User: A tyrosine sits on a helix of the target, PrtN, a transcriptional regulator of pyocin genes from Gammaproteobacteria. What suits a nanobody binding around it?

Target: MPRQETVELVYRIFGDVLVPLEQVRERWFRNLNKENFSKALACGRIALPVTTLDDSHKAMQFVALDHLAAYVDQRANQAG

Starting nanobody: QVQLVESGGGLVQAGGSLRLSCGASGTTYGIFYMGWYRQASGKQRELVASIFSSGVTLYADSVKGRFTISRDNAKNTVYLQMNSLKPEDTAVYYCKADRLVGSVVSRYWGQGTQVTVSS

Predicted complex (target, then binder):
């Protein structure tokens, strides 16, 4: 479970409990263009679960806030 | 496929307490998020409190320390305990549930329950 401080921080950054995927890229993965970011998610190099509001190929993709917070805590624990 | 029914609203004096309930029925498996939002007259709907299926909670700054969200998994129900109520808390309170099946999210809202805090 992510730390409460991380959950609150991530909420202040993004302002929503279901965050559009492009916002996550723009804020935290700007070193990757959209194509490389998508590949990193698909191959599991970036361990973030992604979801859509419908199953069309044009559907916007999102990340739930608790998954974002857990990702941050996980990366902080791997600092070494 | 999911119906949300809120209850527990009403009129209360400032400093008082209310407990809101939101029961989910229908196809409830896959619900990963439930939350309370409120809309005061002439304002946009805002997040009040959230609880994820992971147990993670989140509160708006304006309600921290006064409101507590909790969940009864056996009843598919979330509660909002509202203490030390202020006139500024007056609003229609809405329950929201987000359901994830496969990769698709469906969003459900309740009809809302009025909370009025008099000075």
């Amino acid at each position: 479970m992510p730390r409460q401080e991380t959950v609150e921080l991530v909420y202040r950054i993004f302002g929503d409990v279901l965050v559009p995927l492009e916002q996550v890229r723009e804020r935290w993965f700007r070193n990757l263009n959209k194509e490389n970011f998508s590949k990193a998610l698909a191959c599991g190099r970036i361990a973030l679960p992604v979801t859509t509001l419908d199953d069309s190929h044009k559907a916007m993709q999102f990340v739930a806030l608790d998954h974002l917070a857990a990702y941050v805590d996980q990366r902080a624990n791997q600092a070494g | 496929q999911v119906q949300l029914v809120e209850s527990g609203g009403g009129l209360v004096q400032a400093g008082g307490s209310l407990r809101l309930s939101c029961g989910a029925s229908g196809t409830t498996y896959g619900i990963f998020y439930m939350g309370w939002y409120r809309q005061a007259s002439g304002k946009q709907r805002e997040l009040v409190a959230s609880i994820f299926s992971s147990g993670v909670t989140l509160y708006a700054d304006s309600v921290k320390g006064r409101f507590t969200i909790s969940r009864d998994n056996a009843k598919n129900t979330v509660y909002l305990q509202m203490n030390s109520l202020k006139p500024e808390d007056t609003a229609v309170y809405y329950c929201k549930a987000d359901r994830l099946v496969g990769s698709v999210v469906s969003r459900y809202w309740g009809q809302g329950t009025q909370v009025t805090v008099s000075s």

Model: Every structure and binding outcome here is computed, and none is measured. That tyrosine is the target's Y11, and the starting nanobody has no reliably predicted pose. Numbering is sequential along each chain, not an antibody scheme. Swaps are always in the nanobody, and each mutant is compared with the baseline, the best design so far.

User: What does L100→R/V104→I in CDR3 do?

Model: It is strongly favored by the calculation and becomes the baseline. A definite pose appears, with R100 against the target's H67 and I104 against its D54. Arginine may suit this acid-rich site, but either swap could be responsible.

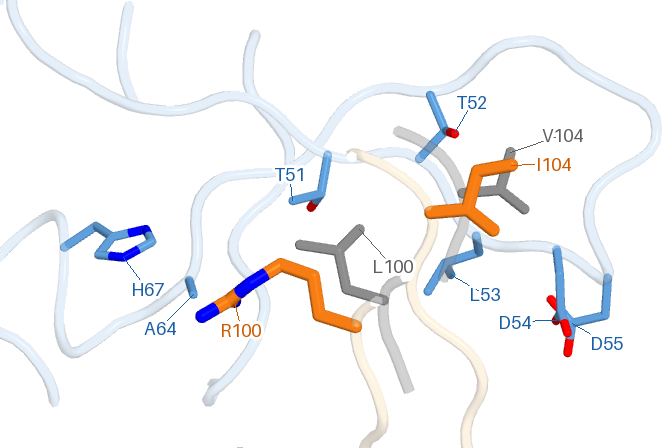
L100→R/V104→I near target D54 and H67, with old side chains gray, new ones orange and target residues blue. In every panel, a dashed line is a polar contact in that particular model; the text counts only contacts that most of the models share.

User: And V105→F/R107→S, in the same loop?

Model: That comes out far behind in the prediction, with no dependable pose. V105 lies against target T51 and L53 while its backbone pairs with T52 and D54, and R107 rests on target L18 and L53. A ring might crowd the pairing, or serine might leave the leucines uncovered.

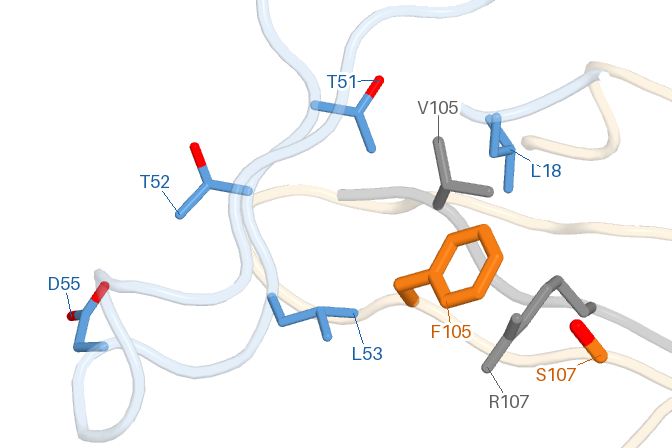
V105→F/R107→S beside target L18, T51 and L53.

User: How about L58→D/D98→E?

Model: The calculation heavily disfavors it, and the pose becomes uncertain. In CDR2, L58 covers target V7, E8 and Y11, while D98 in CDR3 only grazes V17 and L18. Aspartate would put like charge beside E8, a plausible cost, though E98 may contribute.

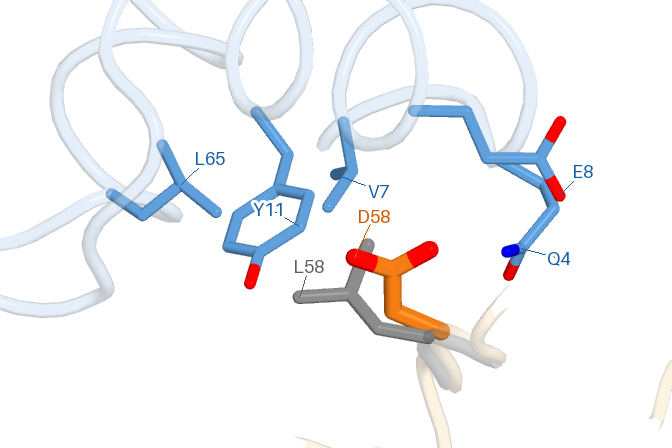
L58→D, placed on the baseline's pose, by target V7, E8 and Y11.

User: What happens with F52→W/S103→G?

Model: The prediction is about level, so the baseline stays. In CDR2, W52 keeps phenylalanine's contacts with target V17, L65 and D66 and reaches V7, which L58 lets go. G103 in CDR3 retains the backbone pairing with target T52 and adds a hydrogen bond to T51. Framework K64 gains a salt bridge with target E8. A larger aromatic seems tolerated, without net benefit in this pair.

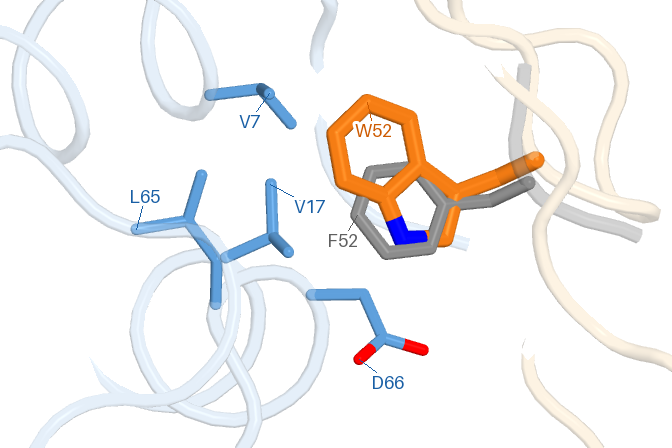
F52→W among target V7, V17, L65 and D66.

User: V56→L/R100→Y?

Model: This mutant falls far behind in the prediction and has no settled pose. V56 in CDR2 normally fits against target Q4 and V7, and R100 against H67. Extra bulk at 56 or lost charge at 100 could explain it.

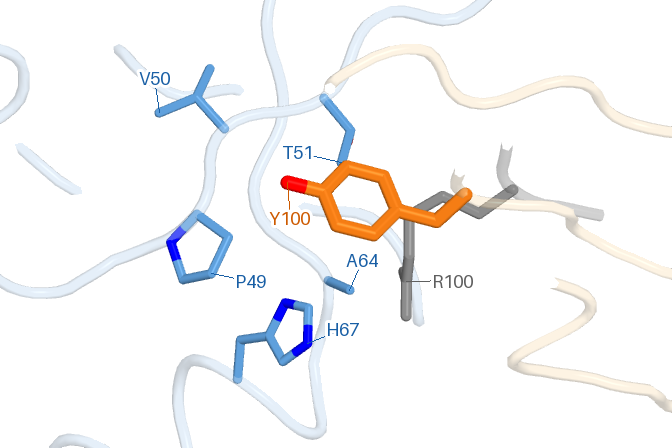
R100→Y near target T51, A64 and H67.

User: What about L58→Y alone?

Model: It is strongly disfavored by the calculation, and no clear pose remains. Leucine's spot against target V7, E8 and Y11 apparently does not suit a large, rigid ring.

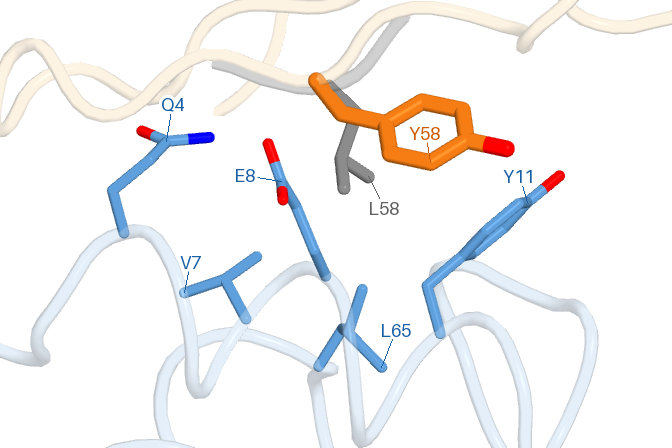
L58→Y, placed on the baseline's pose, by target V7, E8 and Y11.

User: How does S106→Y/R107→K in CDR3 fare?

Model: It comes out well behind in the prediction. Y106 touches target D54 but lacks serine's hydrogen bond to it, and K107 keeps target L53 but loses L18. Elsewhere, the nanobody's S54 leaves target M1 and hydrogen-bonds to D66, V56 also meets D66, and K64 pairs with target E8. These gains apparently cannot offset the losses.

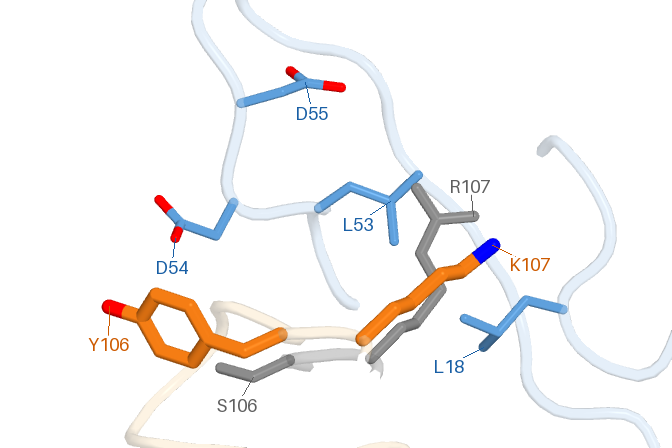
S106→Y/R107→K beside target L18, L53 and D54.

User: And F52→R?

Model: The calculation disfavors it by a wide margin and finds no trustworthy pose. Arginine might in principle pair with target D66, but phenylalanine also covers V17 and L65, which probably need a nonpolar face.

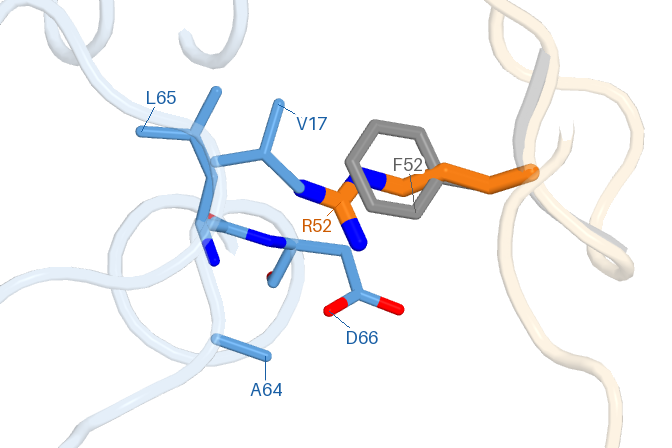
F52→R, placed on the baseline's pose, near target V17, L65 and D66.

User: What does V56→T do?

Model: It lands far behind in the prediction. T56 keeps target V7 but loses Q4. F52 also slips off target L65, and S106 loses its hydrogen bond to D54. Threonine is nearly valine's shape, so trading a methyl for a hydroxyl is the likely trouble.

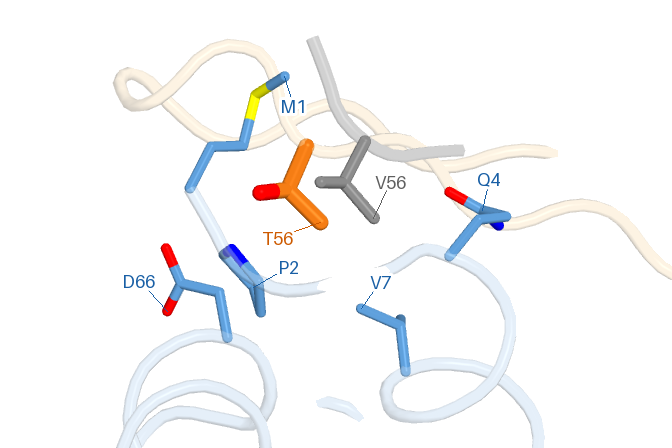
V56→T beside target P2, Q4 and V7.

User: And L58→K?

Model: Lysine is heavily disfavored by the calculation, leaving the pose unresolved. Its charge complements target E8, but it replaces leucine's cover over V7 and Y11, and target R12 is nearby. Compact nonpolar packing seems to matter more here than charge.

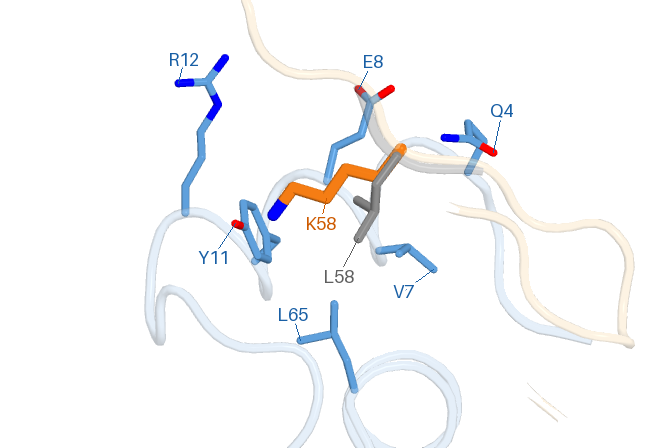
L58→K, placed on the baseline's pose, near target V7, E8, Y11 and R12.

User: How about V105→T?

Model: It comes out plainly ahead in the prediction and is carried forward. T105 preserves valine's backbone pairing with target T52 and D54 and its contact with L53. Against target T51, simple packing becomes hydrogen bonding, from both side chain and backbone. S103 also gains a backbone hydrogen bond to T51, and R100 bonds to target H67. Here the hydroxyl has a partner, which probably explains the gain.

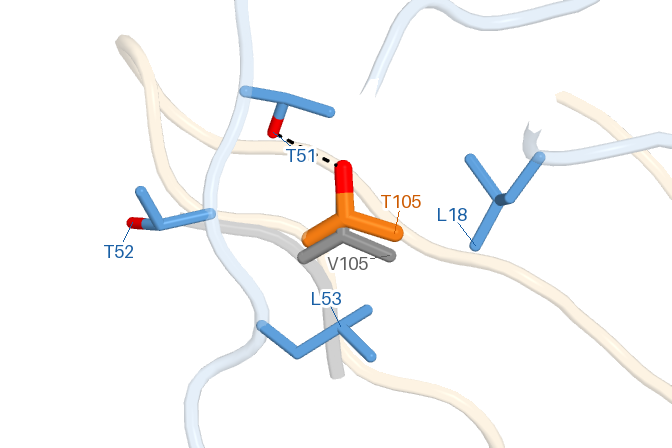
V105→T beside target T51, T52 and L53.

User: What about F52→V?

Model: The calculation strongly disfavors it, with no convincing pose. Valine is nonpolar but presumably too short to span target V17, L65 and D66 as the ring does.

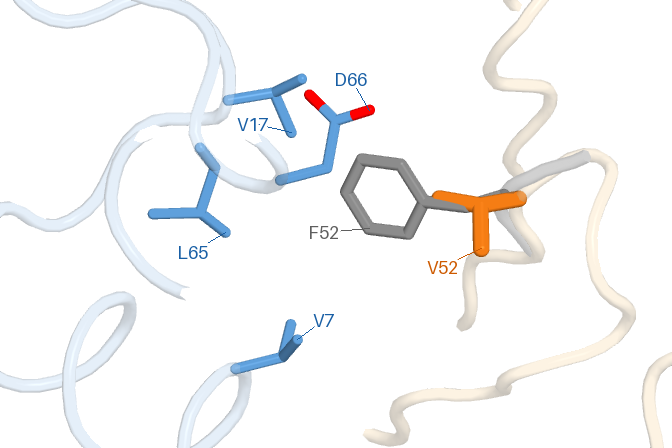
F52→V, placed on the baseline's pose, among target V17, L65 and D66.

User: F52→K/T105→A?

Model: The pair finishes far behind in the prediction, without a reliable pose. Lysine removes the ring from target V17 and L65, while alanine removes the hydroxyl that bonds to target T51. Either could be costly.

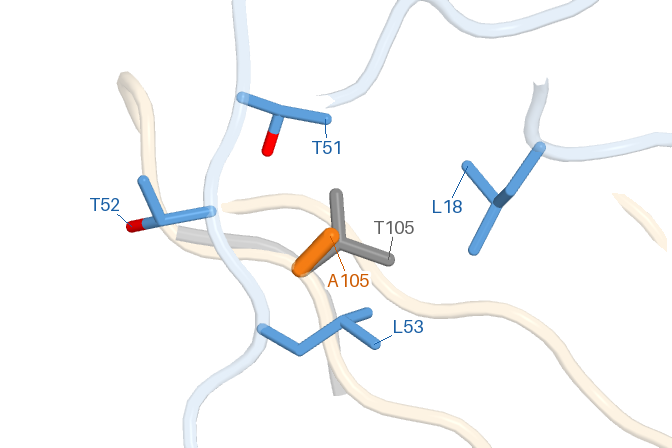
T105→A, placed on the baseline's pose, beside target T51, T52 and L53.

User: And Y33→N/S54→K?

Model: It is disfavored by the calculation, and by a lot. In CDR1, Y33 rests on target V17, which N33 hardly reaches. In CDR2, K54 touches target M1 just as serine does. R100 loses its hydrogen bond to target H67. Thinner cover over V17 is a plausible cause, though neither swap is isolated.

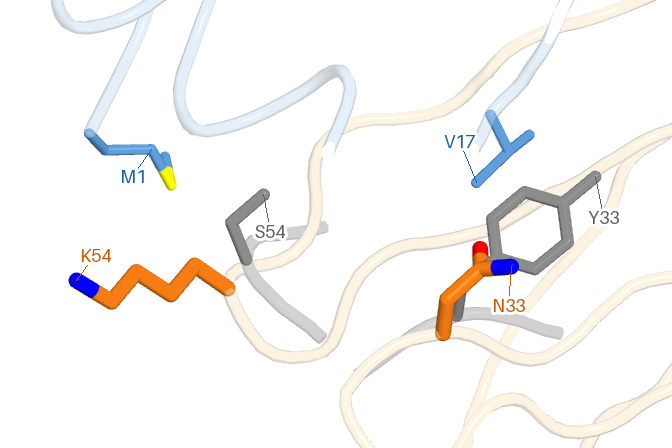
Y33→N/S54→K near target V17 and M1.

User: What happens with T57→K/D98→L?

Model: This mutant comes out far ahead in the prediction and becomes the baseline. Where aspartate only brushes target V17 and L18, L98 settles against both. K57 in CDR2 keeps threonine's backbone hydrogen bond to target Q4. F32 gains contact with target D66, while R100 gives up its hydrogen bond to H67. Replacing an acid beside nonpolar residues is the more obvious explanation, but K57 may share the credit.

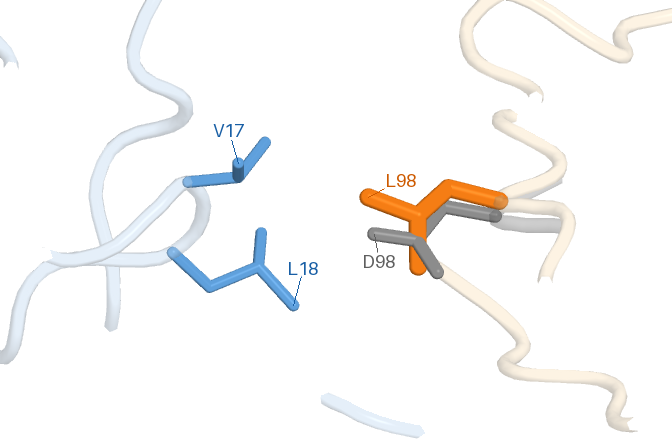
D98→L beside target V17 and L18.

User: How does Y33→K/L58→P fare?

Model: The calculation sharply disfavors it and cannot place it with confidence. The swaps remove the ring on target V17 and the leucine on V7, E8 and Y11. Proline may also distort the nanobody's backbone.

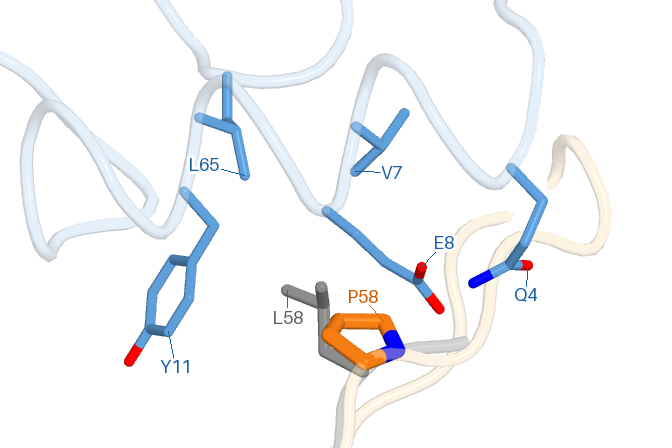
L58→P, placed on the baseline's pose, by target V7, E8 and Y11.

User: And R100→E/T105→V?

Model: It drops far behind in the prediction. In this baseline R100 forms a salt bridge with target D66 and touches H67, whereas E100 only skims T51. V105 keeps the backbone pairing but loses the hydrogen bonds to T51 and the contact with target L18. F32, L98 and R107 also lose contacts, with target D66, V17 and L18 respectively. Repulsion from D66 may add to the cost of losing threonine.

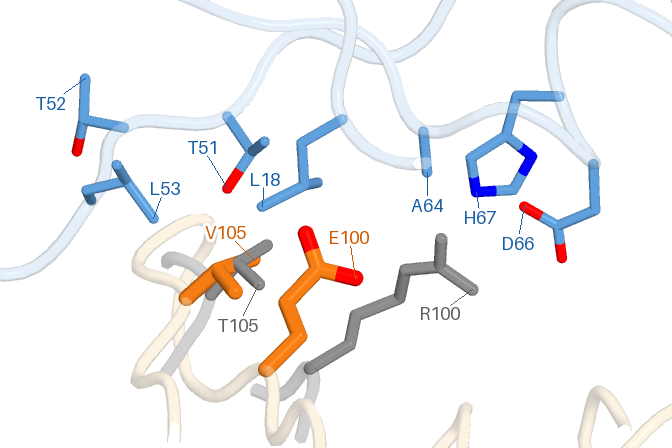
R100→E/T105→V near target T51, L53, D66 and H67.

User: Which design is best overall?

Model: The one carrying T57→K/D98→L/L100→R/V104→I/V105→T. It is far ahead of the start in the prediction, with a confidently modelled interface.

Final nanobody: QVQLVESGGGLVQAGGSLRLSCGASGTTYGIFYMGWYRQASGKQRELVASIFSSGVKLYADSVKGRFTISRDNAKNTVYLQMNSLKPEDTAVYYCKALRRVGSITSRYWGQGTQVTVSS

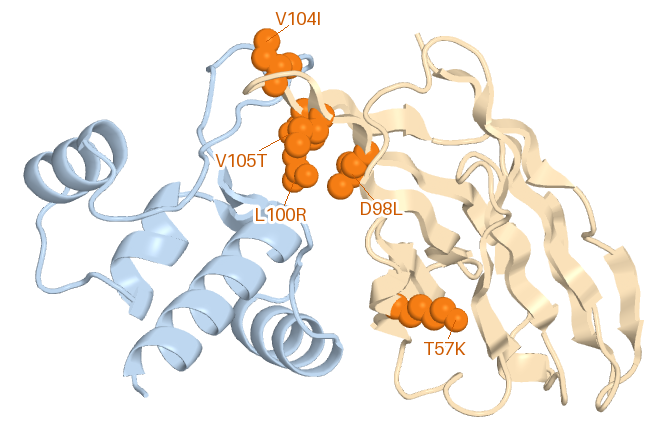
The final complex, with the target pale blue, the nanobody pale orange and side chains that differ from the start as orange spheres.

User: So what does this target want from a binder?

Model: The predictions favor nonpolar cover over its helices and the neighboring V17 and L18. That means leucine at nanobody position 58 against target V7 and Y11, valine at 56 against Q4 and V7, and an aromatic at 52 across V17 and L65. Y33 and L98 extend that cover, though their evidence comes from paired swaps.

Along the target's loop from T51 to D55, they favor backbone pairing with CDR3, with threonine at 105 bonding to T51. The best design also has a small hydroxyl at 106 for target D54, and arginines at 100 and 107 forming salt bridges with D66 and D55, none of them tested alone.

The predictions argue against charge or a tyrosine ring at 58, a small or charged residue at 52, and a hydroxyl at 56. Less directly, they discourage acids at 98 and 100. A nearby target acid appears to be no reason to trade a well-fitted nonpolar side chain for a positive one.